The target was a structural protein of Alphalipothrixvirus SFV1.

Target sequence: MSLSNYTIYLLKKYLDVEVKGNAINIYNFKRLSVEDLNGYVVITAFFEWGLIRKHYEKLIFIISNQNVTLDIHGMTLRFKGSVNIYSYGDYVTFVIYVYE

Starting binder sequence: DLLTYEEAREMARAMESALRSLAERLRRAGDEEIARVAERLRASPYRLYNPDGSYIEVRYDAERDDWLPLRPGDRAILERLRSRDGTFNIALAQ

All structures were computer models, and all binding effects were predicted from them rather than measured.

## Design 1

The first design, M11F+R40Y+Q94S, was predicted to bind far more loosely than the starting binder, which remained the template. Binder M11 had packed against target R31 and F46, while binder R40 had touched target L37 and hydrogen-bonded to N38. Rigid rings may have fitted poorly in place of these flexible chains, but no reliable pose emerged to confirm this.

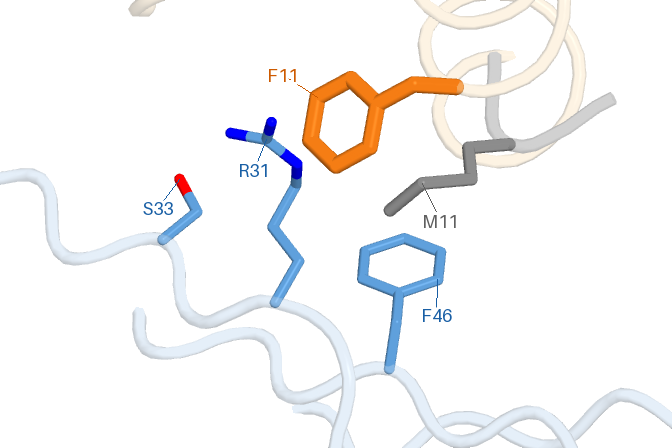
M11F beside target R31, S33 and F46, with the old side chain gray, the new one orange and target residues blue. Only one of the repeated predictions is pictured each time, with dashes for its possible hydrogen bonds; the text follows the consensus of the predictions, so the two can differ.

## Design 2

When L22Q+L26D+E33K was introduced, predicted binding became much looser, with no dependable pose. Binder L22 had rested on target I60 and D71, and binder E33 had hydrogen-bonded to target Y40. Replacing leucines with polar residues and reversing a charge could each have contributed.

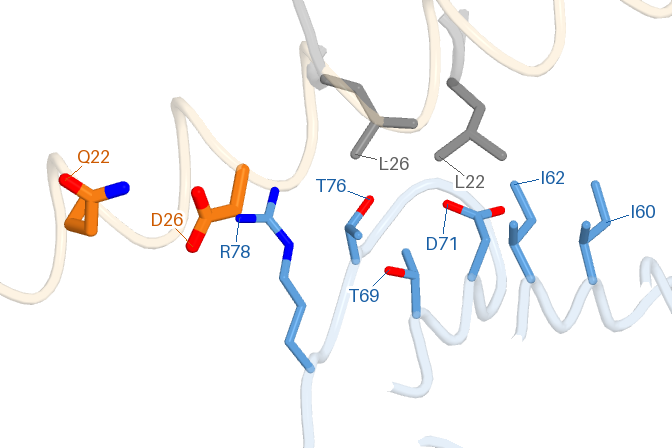
L22Q+L26D, laid onto the earlier pose, near target I60, D71 and R78.

## Design 3

With L3I+M11L+L41A+R84G, predicted binding improved, and this design became the template. Binder L11 kept target F46 and exchanged R31 for Y56, while the smaller A41 only grazed target L37 and V42. Binder I3 and G84 made little or no contact. Elsewhere, binder L19 gained packing on target I60, and binder S44 a hydrogen bond to target E35. The helices may have settled better, though no single edit could be credited.

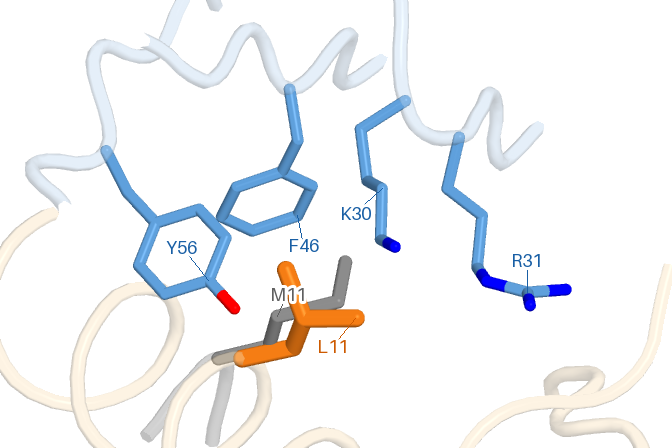
M11L among target K30, R31, F46 and Y56.

## Design 4

Consider V37M+R40W, which greatly worsened predicted binding. In the binder's second helix, V37 had lain against target Y40, and R40 against target L37. Both replacements were larger, so crowding was plausible, although the model could not place the binder reliably.

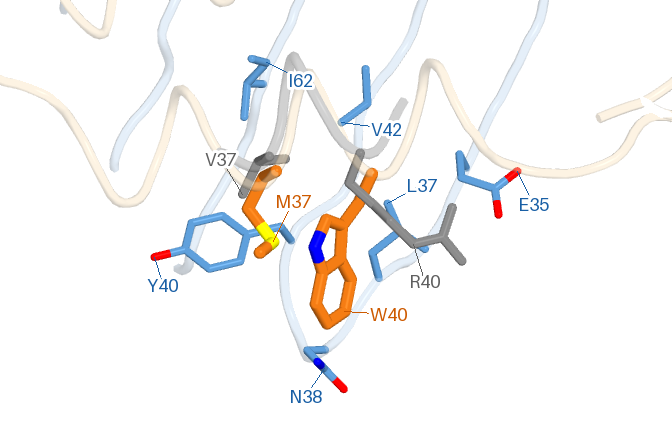
V37M+R40W near target L37, N38 and Y40.

## Design 5

Applied to the template, L22A+I90E strongly disfavored predicted binding and left the pose uncertain. Alanine shortened the binder side chain that had covered target I60 and D71. Binder I90 had bonded to target R31 through its backbone, which glutamate could also do, so any harm there more likely came from charging a hydrophobic position.

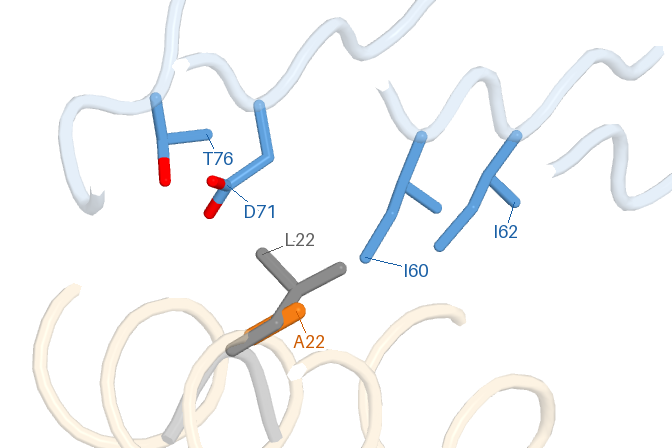
L22A near target I60 and D71.

## Design 6

Next came R25F+E33D+L92V, a far looser binder in the prediction, with no trustworthy pose. Binder R25 had formed a salt bridge with target D71 and hydrogen bonds to T76 and the G74 backbone, none of which a phenylalanine side chain could supply. The other edits shortened binder residues that had touched target Y40 and S33.

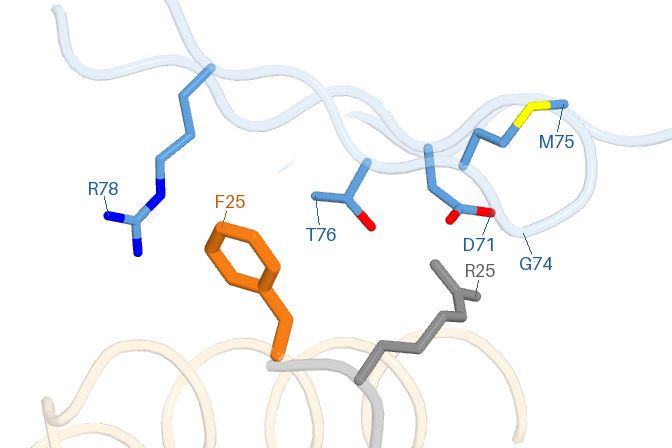
R25F near target D71, G74 and T76.

## Design 7

Introducing I3M+L22A+D31Q+R40Q gave much looser predicted binding and no convincing placement. Neutral glutamine could not preserve the salt bridge from binder D31 to target R78. The leucine at binder position 22 was also lost, as in designs 2 and 5, suggesting that its hydrophobic bulk mattered, though it was never edited alone.

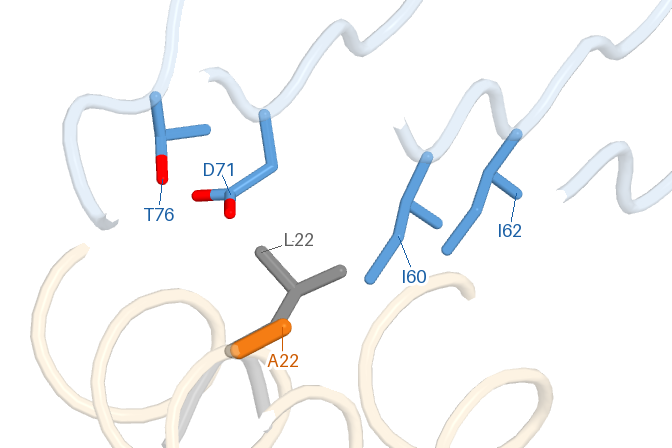
L22A, laid onto the earlier pose, near target I60 and D71.

## Design 8

With L11M+E32L, modelled binding improved, and the template took on both edits. The restored binder methionine reached target R31 as well as F46 and Y56, while binder M15 gained packing on target K58 and I60. Binder position 32 made no lasting contact before or after. Methionine's longer reach was therefore the likelier explanation, and the earlier gain may have come despite M11L.

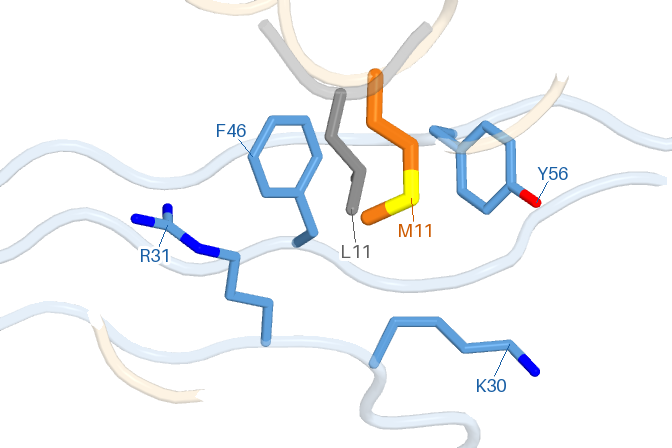
L11M among target K30, R31, F46 and Y56.

## Design 9

Consider M15I+I34Q+Y46D+L92I, which worsened predicted binding. The pose shifted, and binder I15 kept target T44 and F46 but lost K58 and I60, perhaps because isoleucine is shorter and branched. Binder Q34 gained a hydrogen bond to target T69, binder D46 a salt bridge to target R31, and binder I92 more packing. These additions were apparently not enough.

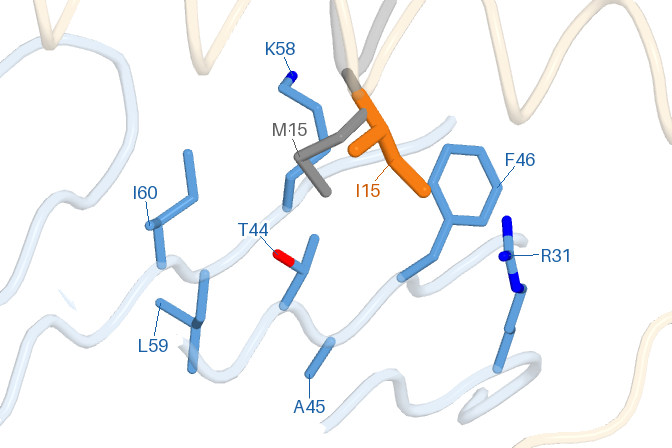
M15I near target T44, F46, K58 and I60.

## Design 10

On the template, R40E+Y46K was roughly neutral for predicted binding and was not carried forward. Binder E40 only brushed target L37, where arginine had packed, and binder K46 found no steady partner. Binder E7 gained a salt bridge to target K30 while binder M15 lost some packing, so the changes may have cancelled.

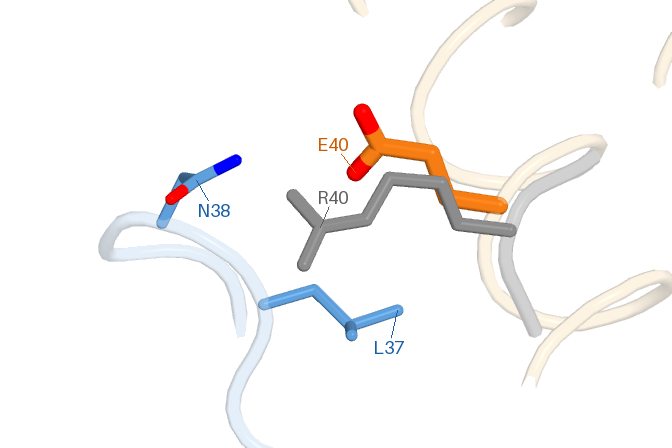
R40E near target L37 and N38.

## Design 11

The design carrying I34D+V37I+Y46D+Q94Y was computed to bind far more loosely, and its pose was unresolved. Binder I34 and V37 had packed on target I62 and Y40, respectively. Design 9 had retained the I62 contact with a neutral glutamine, so a short, charged aspartate against this hydrophobic patch was a reasonable suspect.

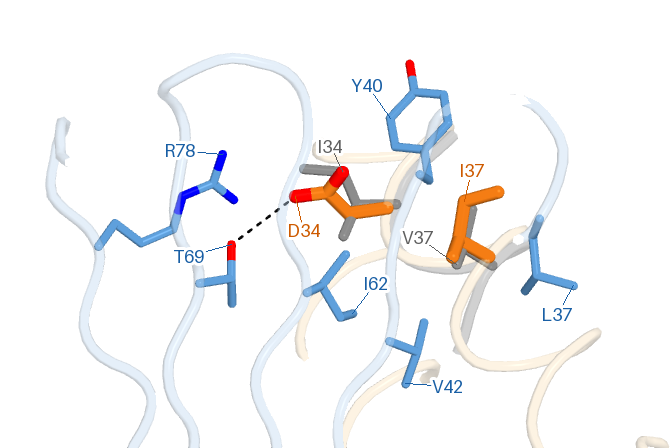
I34D+V37I near target Y40 and I62.

## Design 12

Once M11L+R40E+A93D was introduced, predicted binding loosened. Binder L11 kept target F46 but lost R31 and Y56, and binder D93 made no steady contact. Since R40E had appeared in a neutral design, the result again pointed toward methionine at position 11, without isolating it.

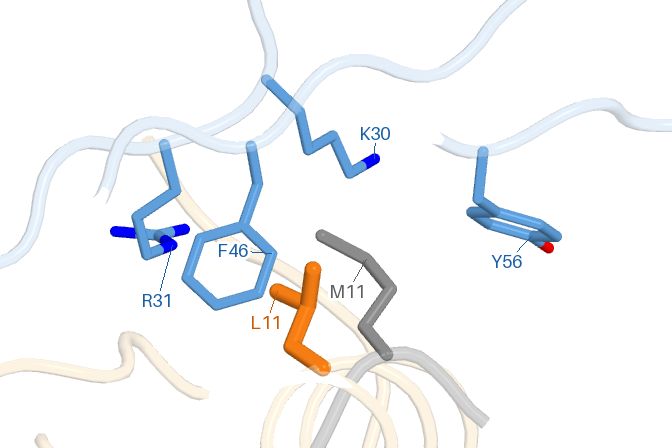
M11L among target K30, R31, F46 and Y56.

## Design 13

With E10D+E33S+A38G+A91D, predicted binding weakened sharply. Binder S33 barely reached target Y40, against which glutamate had packed, and binder D10 lost a faint contact with target Y56. Binder D91 gained a salt bridge to target R31. These modest changes hardly explained so large a drop, although glycine at position 38 may have destabilized the binder's second helix.

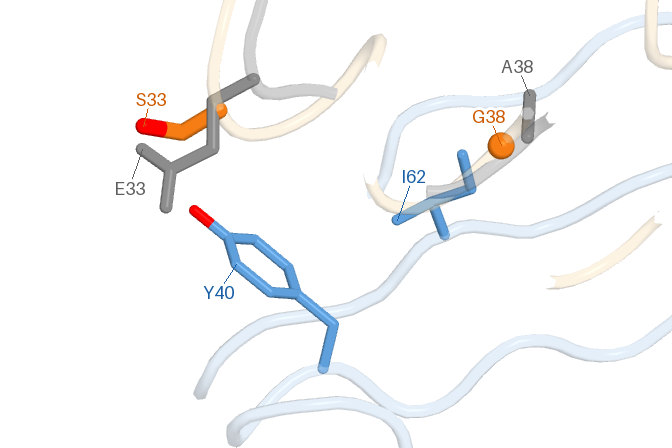
E33S+A38G near target Y40 and I62.

## Design 14

Consider A14E+Y46K+R80N, which improved predicted binding and became the template. In a shifted pose, binder K46 formed a salt bridge with target E35, while binder E7 paired with target R31 and hydrogen-bonded to Y56. Binder E14 only grazed target K58, N80 made no steady contact, and some packing on target I60 was lost. Y46K had found no partner in design 10, so its apparent value depended on the pose.

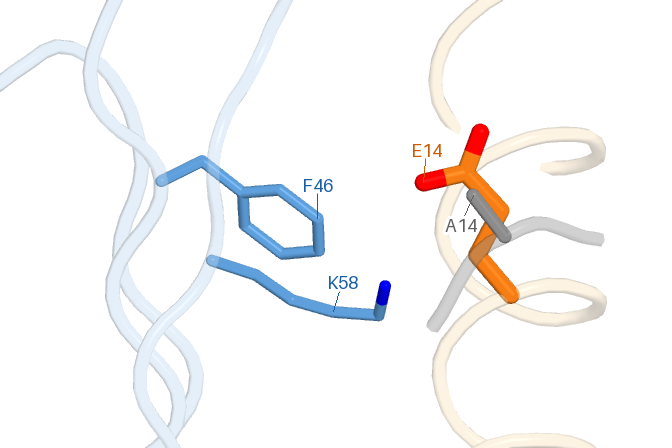
A14E near target F46 and K58.

## Design 15

Applied to this template, I3A+K46Y+D85N disfavored predicted binding. Binder A3 lost the packing on target R31, and binder Y46 could not keep the salt bridge to target E35. Binder N85 lost only faint contacts. The pose moved, and binder E7 left target R31 and Y56. A new salt bridge from binder E14 to target K58 did not appear to compensate.

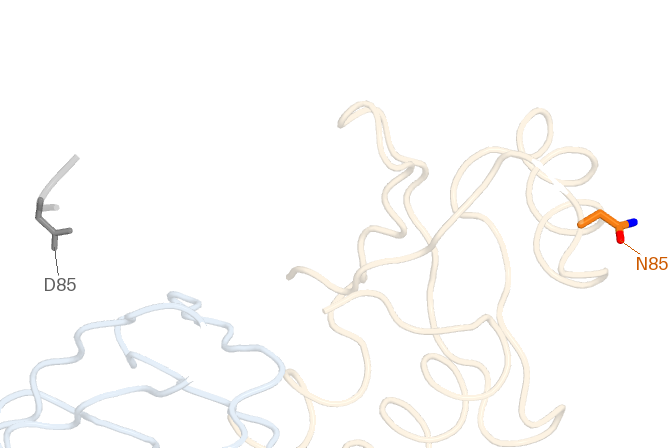
D85N, with the old binder laid onto the new pose and no target residue close enough to draw.

## Design 16

Evaluating F88R+A91V+L92F+A93I gave a looser binder than the template in the prediction. In the template, binder F88 had packed on target V41 and I43, while binder A91 and A93 had made backbone hydrogen bonds along the target strand containing I85 and S87. All these contacts vanished as the pose shifted. Arginine probably suited the hydrophobic patch poorly, and larger side chains may have obstructed the strand pairing.

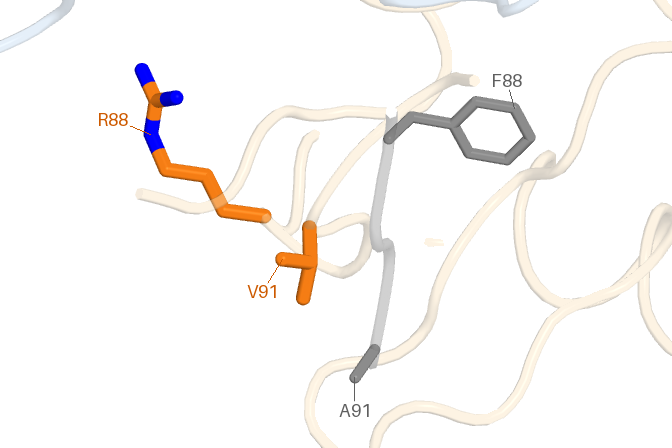
F88R+A91V, with the old binder laid onto the new pose and no target residue close enough to draw.

## Design 17

When L81I+R82S was introduced, predicted binding stayed about the same, and the template was retained. Binder I81 packed more closely on target V34, and binder S82 grazed target D36 and V41. These contacts seemed too minor to matter.

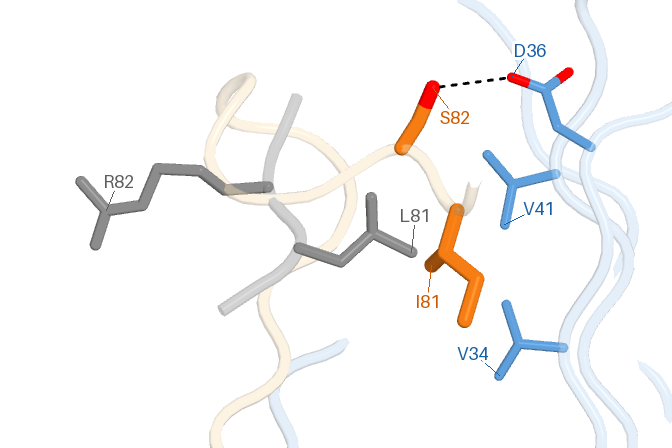
L81I+R82S near target V34, D36 and V41, with the old binder laid onto the new pose.

## What the predictions favored

Design 14 was the best overall, with a confidently modelled interface and far better predicted binding than the start. It carried L3I+A14E+E32L+L41A+Y46K+R80N+R84G.

Final sequence: DLITYEEAREMAREMESALRSLAERLRRAGDLEIARVAERARASPKRLYNPDGSYIEVRYDAERDDWLPLRPGDRAILENLRSGDGTFNIALAQ

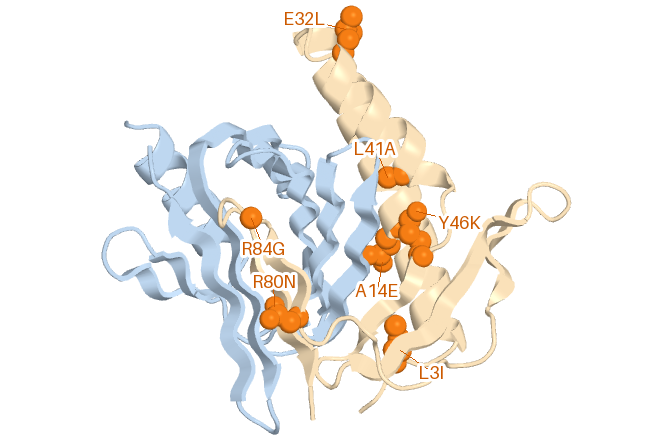
The final complex, with the target pale blue, the binder pale orange and side chains that differ from the start as orange spheres.

Because edits always came in groups, each preference was an inference. Along the target's sheet, the predictions favored long, flexible binder methionines at 11 and 15 over target F46, leucines at 19 and 22 near target I60 and D71, and hydrophobic binder I34 and V37 against target I62 and Y40.

Around this packing, they favored matched polar partners: binder R25 with target D71, binder D31 with target R78, and binder E33 with target Y40. The final pose added binder E7 with target R31 and binder K46 with target E35. It also paired the binder's last strand with the target's backbone, with aromatic binder F88 on target V41 and I43 and small alanines at binder positions 91 and 93.

The predictions argued against shrinking or charging the hydrophobic anchors, placing aromatic rings at binder positions 11, 25 or 40, and adding bulk to the paired strand. A new salt bridge did not guarantee better predicted binding when existing contacts were lost with it.